# Side-chain recognition between a nanobody and a bacterial MafB protein

The target was a bacterial protein designated MafB alternative, and the sequence used may represent a single domain of it. The binder was a nanobody, an antibody domain with three variable loops (CDR1 to CDR3) on a conserved framework.

Target sequence: MSQVIEDMAETCIKAADVTKDVASGMAASAVQAAQWRRHLASQEIAGGHALSKHAGEFVGVGITTREQFARHVERIMTNASAFRELRNGRSAFWDDATGTVVIRNPSAVHGGTAFRPTTGRAYFEGLR

Starting nanobody: EVQLVESGGGLVQAGGSLRLSCVASGIDIDDEDLAWYRQPPGNERDWVATINGERLYYADSVKGRFTVSRDNAKNTLYLQMNSLEPEDTATYYCWDQLNDIWGQGTLVTVSS

Predicted starting complex, target first:
């Protein structure tokens, strides 16, 4: 009798531990999926014409290659200084360190763009 | 399909004026953030001016000489350029910043 009760109690404890592990795994999966989505978005943006059209803006912060630009965009989308949801499914990410804005627009041909506005953060704060 | 078409460029003497047009289709320009850029021969594209809702921003090099405006009924963005200088020689582009759509450009040549 008491051995069966102890065995059942231990089984319940192990089941609770497995439930916590599954929840942890699902949370880690969600984080990884979000990181992958940002990586894909940064590749999409960098694969367009943003760097070529804004090359003069980025040379001053040491960004001259597509690979550097893609990493720059991804870092900003991951750790923006500020973020804004915009109208029509768009969003913007601001980086104080480099004065870069990233515009995410899934409906755009290249998924968005990134550039360094001369007016600085005021441009970002004025987005709608 | 979103399209921007610039026009109004040409040859002008220093001190003269031109008005550039950017006709938009497939969008309502009142819903967008639009800018003028210019690319001097052999150089990078430079920002000229931005209209964001009712906010207007100008590069220091063009303040007091250039004016951005829009006509929502014609879905058209304008750049009025006065007191033109040879350094203003460039291909001028309008840009829908949120859709990332550029026009094909219109060439402005300012002779001394």
């Amino acid at each position: 009798m008491s051995q069966v009760i102890e065995d059942m109690a231990e089984t319940c404890i192990k089941a609770a531990d497995v439930t916590k592990d599954v929840a942890s795994g699902m949370a880690a999966s969600a984080v990884q999926a979000a990181q992958w989505r940002r990586h894909l978005a940064s590749q999409e943006i960098a694969g367009g014409h943003a760097l070529s059209k804004h090359a003069g803006e980025f040379v001053g912060v040491g960004i001259t290659t597509r690979e550097q630009f893609a990493r720059h965009v991804e870092r900003i989308m991951t750790n923006a200084s500020a973020f804004r949801e915009l109208r029509n499914g768009r969003s913007a990410f601001w980086d104080d360190a480099t004065g870069t804005v990233v515009i995410r627009n899934p409906s755009a041909v290249h998924g968005g763009t990134a550039f360094r506005p001369t007016t600085g953060r005021a441009y970002f704060e004025g987005l709608r | 399909e979103v399209q921007l078409v610039e026009s109004g460029g040409g040859l002008v003497q220093a001190g003269g004026s031109l008005r550039l047009s950017c006709v938009a289709s497939g969008i309502d320009i009142d819903d967008e953030d639009l800018a003028w850029y210019r690319q001097p021969p052999g150089n990078e594209r430079d920002w000229v001016a931005t209209i964001n809702g009712e906010r207007l921003y100008y590069a220091d090099s063009v303040k007091g000489r250039f004016t951005v405006s829009r006509d929502n009924a014609k879905n058209t963005l304008y750049l009025q350029m006065n007191s033109l200088e040879p350094e203003d020689t460039a291909t001028y582009y309008c840009w829908d910043q949120l859709n990332d759509i550029w026009g094909q450009g219109t060439l402005v040549t300012v002779s001394s």

The target site combined helical residues (including His49, Lys53, His54, Ala122, Tyr123 and Gly126), strand residues (including Arg87, Arg90, Ile103, Thr113 and Phe115) and loop residues (Thr118, Thr119, Leu127 and Arg128). It thus offered positive charges, aromatic rings and backbone hydrogen-bonding groups. Both chains are numbered sequentially, without an antibody numbering scheme.

All structures and binding effects described here were predicted by computation, and none is an experimental result. Each mutant of the nanobody was compared with the parent sequence, the best design up to that point, and replaced it only if it ranked higher.

## Asp33Ala and Gln97His

The mutant carrying Asp33Ala in CDR1 and Gln97His in CDR3 ranked lower than the starting nanobody. Alanine, like aspartate, only grazed target Tyr123 and Leu127. Histidine kept the glutamine's contact with Tyr123, hydrogen-bonded to it and reached target Phe115. Elsewhere, however, binder Glu44 left target Gly56, and binder Asn99 lost its hydrogen bond to target Arg90. Those losses may have outweighed the local gain.

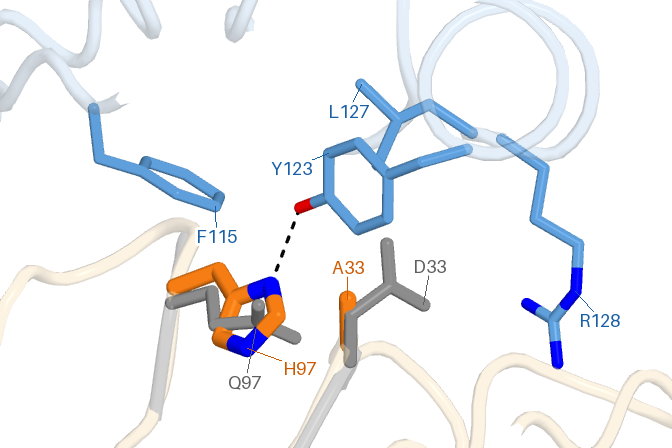
Gln97His and Asp33Ala near target Phe115, Tyr123, Leu127 and Arg128, with old side chains in gray, new ones in orange and target residues in blue. The close-ups each come from a single predicted structure, whose polar contacts are dashed; a bond that most other predictions lack is treated as absent in the text.

## Leu98Gly

Leu98Gly in CDR3 produced a far poorer predicted binder. The leucine had rested against target Arg90 and Ile103 while its backbone hydrogen-bonded to target Asn105. With glycine, no reliable complex emerged. Removing a nonpolar side chain and loosening the loop were plausible costs in this sequence context.

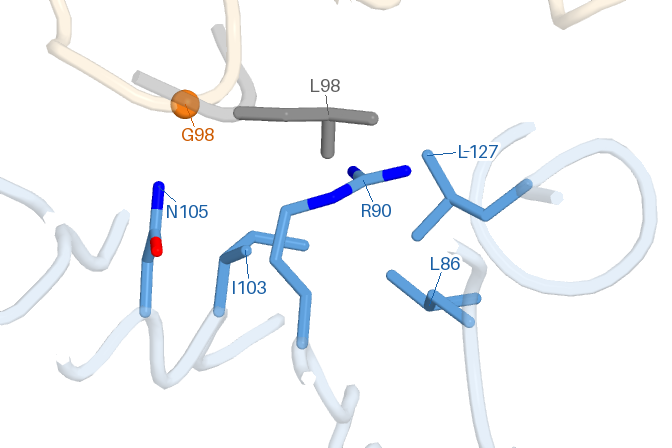
Leu98Gly with target Arg90, Ile103 and Asn105.

## Gly53Tyr

Gly53Tyr in CDR2 ranked far worse. The glycine had made only glancing contact with target Arg128, and the mutant could not be placed with confidence. So small a contact did not explain the result, although the position may have lacked room for a side chain or needed a backbone shape that favors glycine.

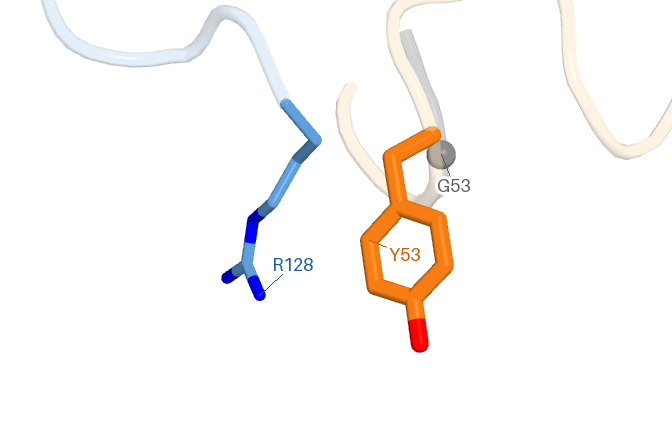
Gly53Tyr beside target Arg128.

## Gln97Asp and Asp100Asn

Together, the CDR3 mutations Gln97Asp and Asp100Asn underperformed badly in silico. Gln97 had lain against target Tyr123, while Asp100 had hydrogen-bonded to target His49 through both side chain and backbone and touched target Thr113. The pair preserved the loop's net charge but moved a carboxylate from the histidine toward an aromatic surface. The binding mode became uncertain, and neither mutation could be singled out.

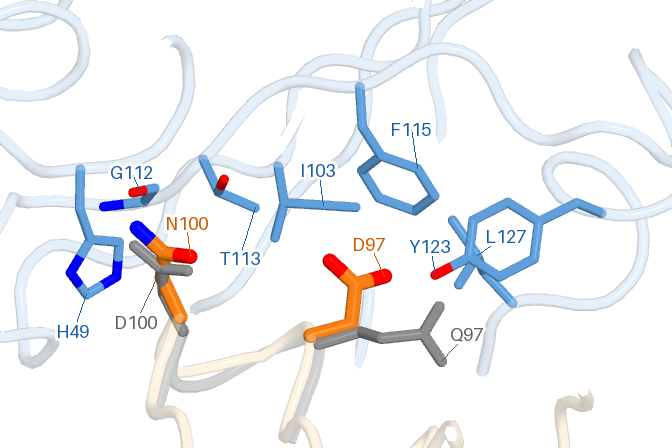
Asp100Asn and Gln97Asp laid onto the parent's pose, near target His49, Thr113, Phe115 and Tyr123.

## Trp95Tyr and Asp100Met

The combination of Trp95Tyr and Asp100Met, both in CDR3, was predicted to be very harmful. The tryptophan had spanned target His54, Thr113 and Phe115, a surface that the smaller tyrosine ring might cover less well. Methionine had no carboxylate to offer target His49. Either change could have explained why no dependable pose was found.

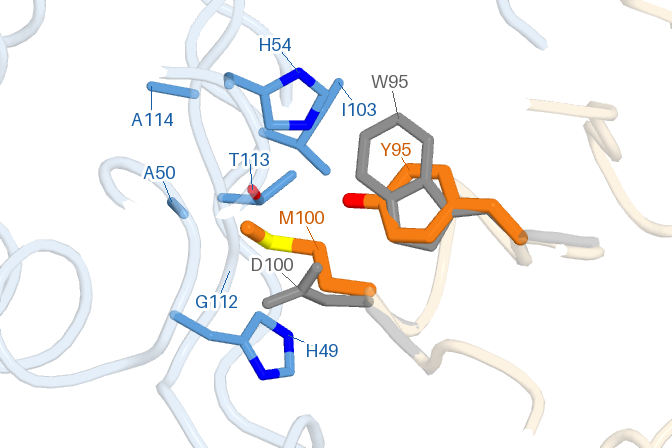
Asp100Met and Trp95Tyr superimposed on the parent's pose, with target His49, His54 and Thr113.

## Asn52Gln and Leu98Gly

Asn52Gln in CDR2, combined with Leu98Gly, outperformed the parent sequence in silico, and both mutations were carried forward. Asn52 had hydrogen-bonded to the backbone of target Gly126. Glutamine, one methylene longer, bonded to the backbones of both Tyr123 and Gly126 and nestled against them. Gly98 kept the backbone bond to target Asn105 but gave up the leucine's packing.

The surrounding contacts shifted too. Binder Asp31 gained backbone hydrogen bonds to target Arg87 and Arg128, and binder Asp33 formed a salt bridge with Arg128. Binder Glu32 lost its salt bridge to target Arg90, while binder Trp95 and Gln97 withdrew from target Thr113 and Tyr123, respectively. Because Leu98Gly alone had fared so poorly, the recovery pointed to Gln52, although that mutation was never tested with leucine in place.

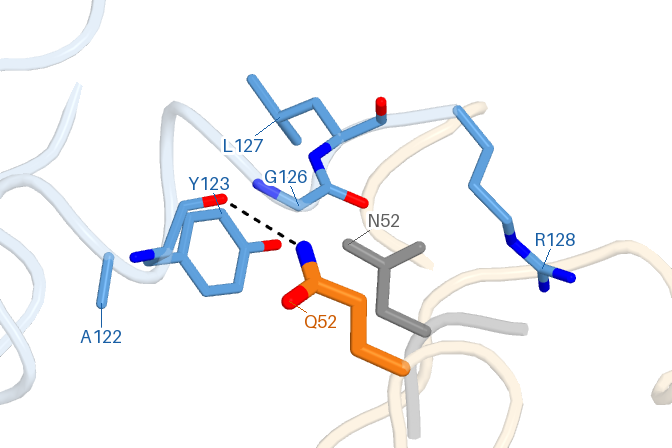
Asn52Gln with target Ala122, Tyr123, Gly126 and Arg128.

## Asp100Ser

Asp100Ser ranked far below the new parent sequence and gave no trustworthy complex. The aspartate had hydrogen-bonded to target His49 and fitted against both His49 and Thr113. Serine can also form hydrogen bonds, but it is shorter and uncharged, so polarity alone appeared insufficient here.

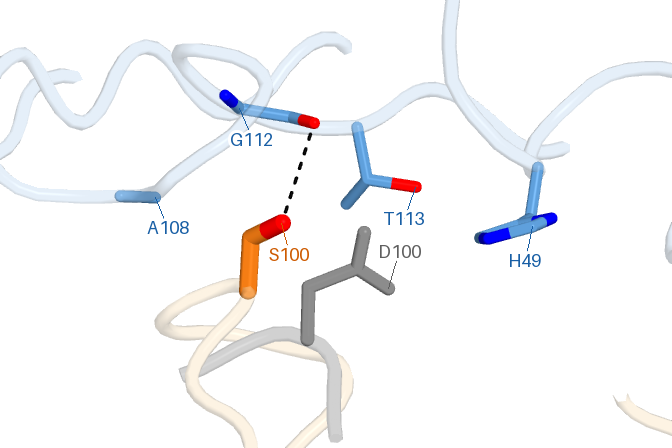
Asp100Ser near target His49, Gly112 and Thr113.

## Tyr57Trp

Tyr57Trp in CDR2 gave a better predicted binder and was retained. Tyrosine had leaned on target Thr119, whereas the larger indole covered Tyr123 as well. Binder Arg55 also gained a hydrogen bond to the backbone of target Ala122. The broader aromatic contact probably helped offset the loss of binder Asp30's backbone bond to target Arg128 and of binder Gln97's contact with target Ile103.

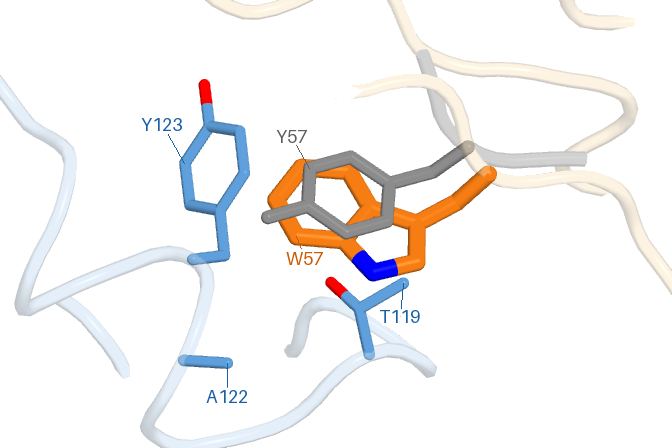
Tyr57Trp with target Thr119, Ala122 and Tyr123.

## Asp31Gln and Asp33Glu

With Asp31Gln and Asp33Glu in CDR1, the nanobody ranked much worse and had no well-defined pose. Asp31 had made backbone hydrogen bonds to target Arg87 and Arg128, and Asp33 had formed the salt bridge with Arg128. One mutation removed a negative charge near these arginines, and the other put a charge on a longer side chain. Either might have upset the pairing.

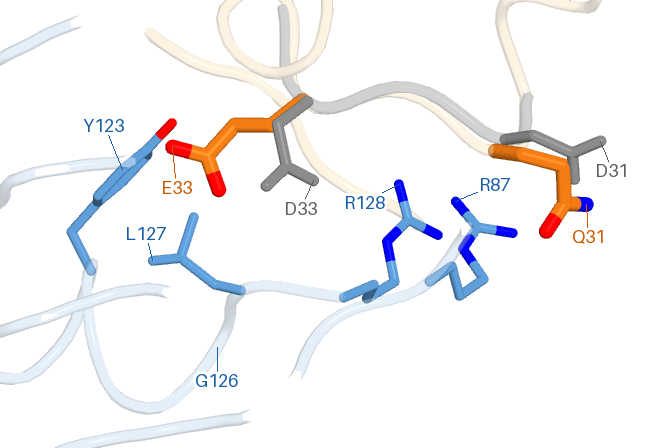
Asp33Glu and Asp31Gln overlaid on the parent's pose, beside target Arg87 and Arg128.

## Asp31Arg and Asp100Asn

The mutant with Asp31Arg and Asp100Asn was a much poorer predicted binder. Arginine introduced a positive charge where the binder's backbone had bonded to target Arg87 and Arg128, and asparagine neutralized the partner of target His49. Both changes plausibly weakened the electrostatic match, but without a credible complex their effects could not be separated.

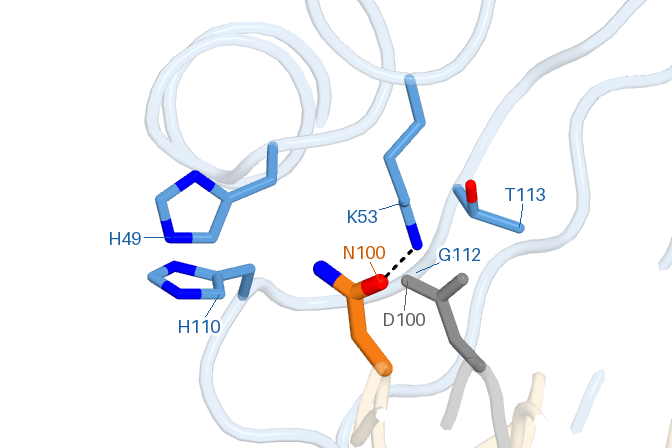
Asp100Asn near target His49, Lys53 and Thr113.

## Asp33Trp

On its own, Asp33Trp was predicted to be severely harmful, leaving the pose unresolved. A bulky neutral ring replaced the carboxylate that had paired with target Arg128. Tryptophan can stack against arginine, but here it apparently could not stand in for the salt bridge, and it may also have crowded the interface.

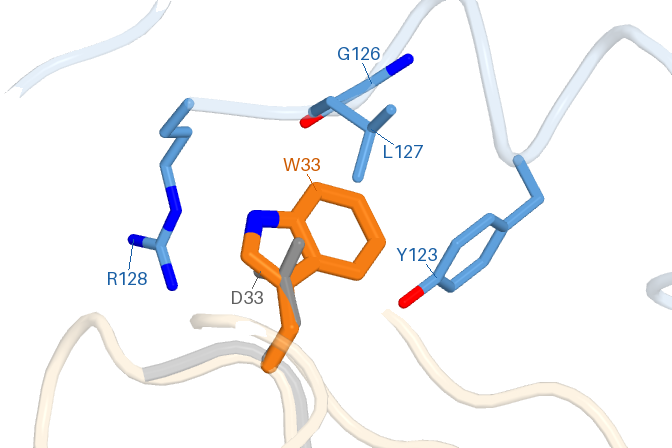
Asp33Trp laid onto the parent's pose, among target Tyr123, Gly126, Leu127 and Arg128.

## Asp31Gln and Trp95His

Pairing Asp31Gln with Trp95His led to a far lower ranking and no convincing placement. Glutamine again removed a negative charge near target Arg87 and Arg128. Histidine offered a smaller, more polar ring where tryptophan had contacted target His54 and Phe115. Lost charge, lost packing or both could have been responsible.

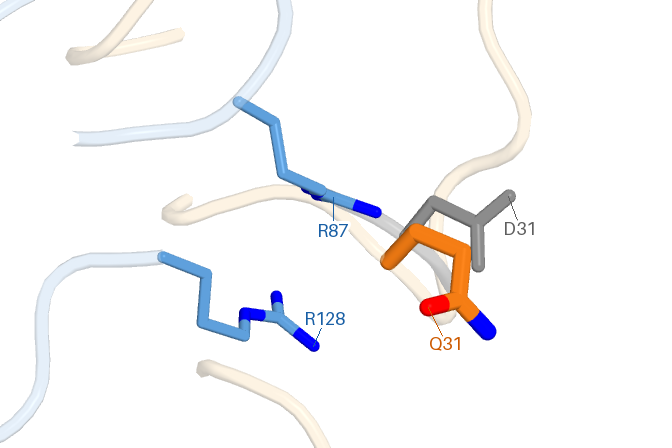
Asp31Gln superimposed on the parent's pose, next to target Arg87 and Arg128.

## Gln97Asn

Gln97Asn underperformed by a wide margin in silico. The glutamine had rested against target Phe115. The mutant bound in a different modelled pose, in which the backbone of Asn97 hydrogen-bonded to target Arg90. The amide was unchanged, which suggested that glutamine's extra length helped maintain the parent's arrangement.

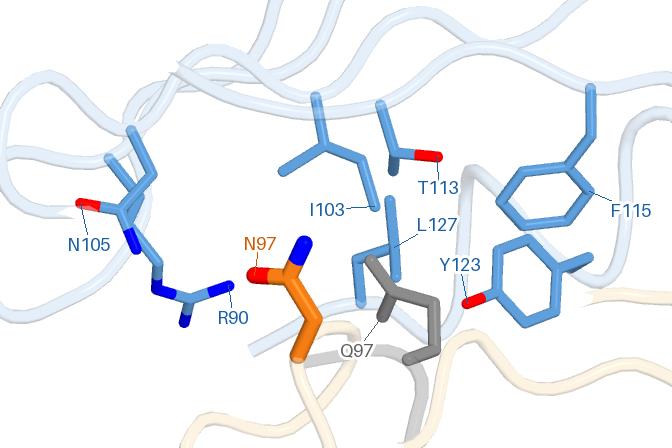
Gln97Asn with target Arg90, Phe115 and Tyr123.

## Gly53Asn and Gly98Glu

Introducing Gly53Asn and Gly98Glu made the nanobody rank far worse, with no secure pose. Gly53 had merely brushed target Arg128, and Gly98 had been similarly marginal to target Arg90 and Asn105. These contacts did not account for the result. An acid near Arg90 might have seemed attractive, but either new side chain could have disturbed its loop.

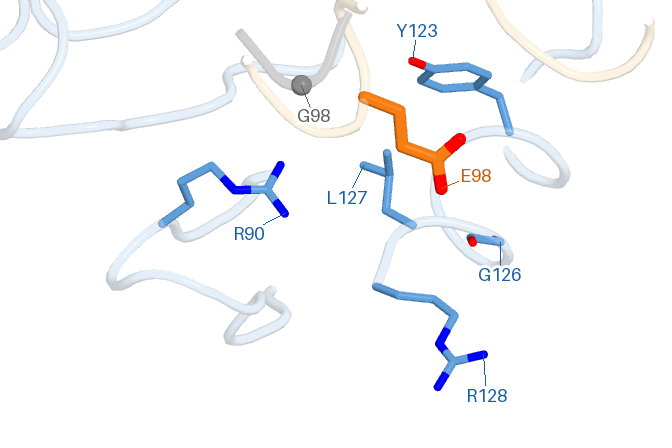
Gly98Glu with target Arg90, Tyr123 and Arg128.

## Asp28Thr

Asp28Thr in CDR1 ranked higher and became part of the parent sequence. Neither residue made a persistent contact with the target, so the benefit was presumably indirect. Nearby, binder Asp31 regained a salt bridge with target Arg87 that the starting design had possessed, while binder Asp100 lost its backbone bond to target His49. Threonine may have altered how this acidic loop presented Asp31.

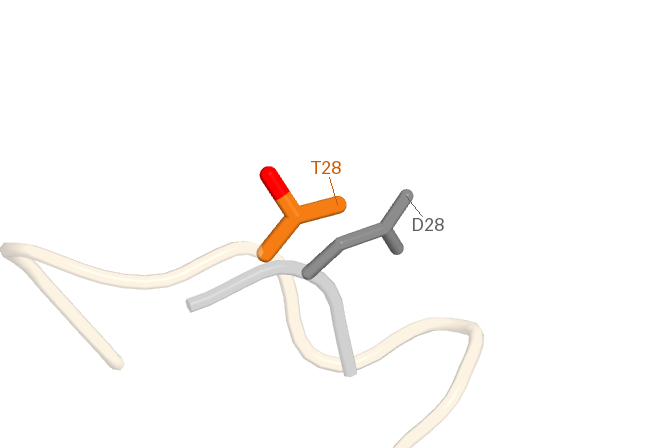
Asp28Thr, with no target residue close enough to be drawn.

## Glu32His and Arg55Tyr

Glu32His in CDR1 and Arg55Tyr in CDR2 together yielded a far poorer predicted binder. Glu32 had scarcely reached target Arg128, whereas His32 bonded to it through the backbone. Binder Asp30 and Asp100 also recovered backbone bonds to target Arg128 and His49, respectively. Tyr55, however, made no lasting target contact, forfeiting the arginine's bond to the backbone of target Ala122. That loss, or the removal of an acid near Arg128, may have mattered more than the added bonds.

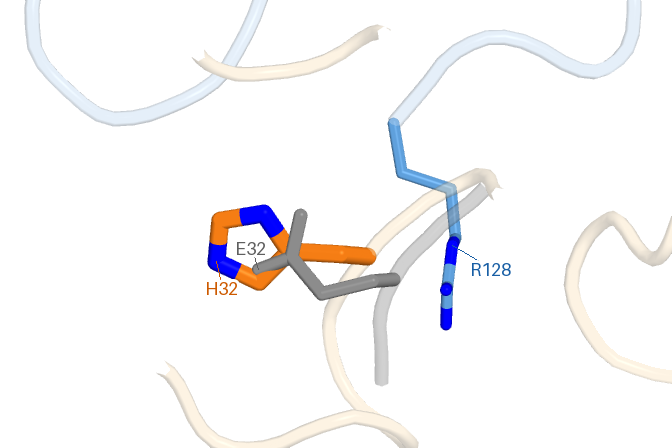
Glu32His beside target Arg128.

## Glu32Leu and Asp100Tyr

The Glu32Leu and Asp100Tyr mutant ranked much lower and adopted a different pose. Leu32 lost even the glutamate's faint contact with target Arg128. Tyr100 left the aspartate's partners, target His49 and Thr113, to hydrogen-bond to target Arg104 and lie against Pro106. These contacts belonged to another binding arrangement and apparently did not compensate for the one abandoned.

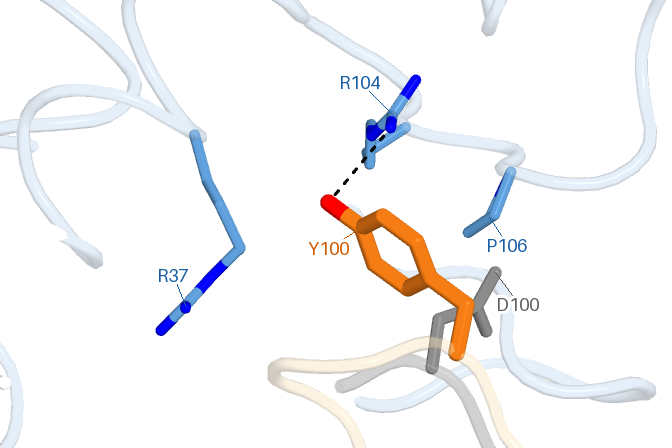
Asp100Tyr with the earlier binder laid onto the new pose, near target Arg37, Arg104 and Pro106.

## Asp100Tyr

Asp100Tyr alone was also predicted to be strongly harmful, and this time no pose could be assigned reliably. The mutation was therefore enough to lower the ranking without Glu32Leu. Since both a small and a large hydroxyl-bearing residue had fared poorly here, the fit to target His49 and Thr113 probably depended on aspartate's particular size and charge.

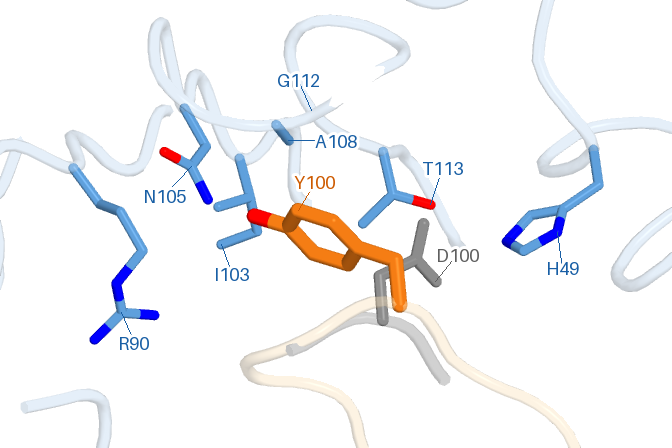
Asp100Tyr overlaid on the parent's pose, near target His49, Gly112 and Thr113.

## The resulting nanobody

The best design carried Asp28Thr, Asn52Gln, Tyr57Trp and Leu98Gly. It ranked far higher than the starting nanobody, and its interface was predicted with confidence.

Final sequence: EVQLVESGGGLVQAGGSLRLSCVASGITIDDEDLAWYRQPPGNERDWVATIQGERLWYADSVKGRFTVSRDNAKNTLYLQMNSLEPEDTATYYCWDQGNDIWGQGTLVTVSS

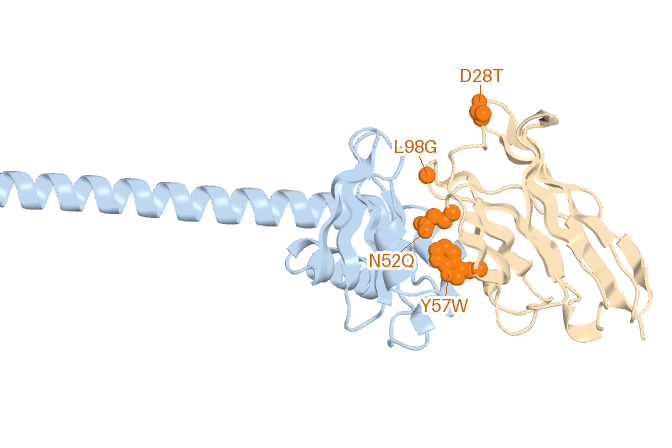
The final complex, with the target in pale blue, the binder in pale orange and side chains that differ from the start as orange spheres.

## What the target asks of a binder

The predictions favored short acidic side chains facing the target's arginines and His49. Binder Asp31 paired with target Arg87, Asp33 with Arg128, and Asp100 with His49. Replacing Asp33 or Asp100 alone was predicted to be very harmful, while the evidence for Asp31 came only from double mutants. Acidity was not useful everywhere, since threonine was preferred at binder position 28, away from the target.

Along the target helix bearing Ala122, Tyr123 and Gly126, the models favored long hydrogen-bond donors and a broad aromatic ring. Binder Gln52 and Arg55 reached the helix backbone, and Trp57 covered target Thr119, Ala122 and Tyr123. Binder Trp95 and Gln97 met target Phe115. The framework, which was never varied, contributed Tyr37 and Trp102 at target His54, and Trp47 at target Thr118 and Thr119.

The predictions argued against shortening binder Gln97, adding a side chain at Gly53 and, less directly, shrinking Trp95. Glycine at binder position 98 was accepted only alongside Gln52. Overall, they favored preserving the charged anchors and extending contact along the helix, and they gave little reward for extra hydrogen bonds when established contacts were lost.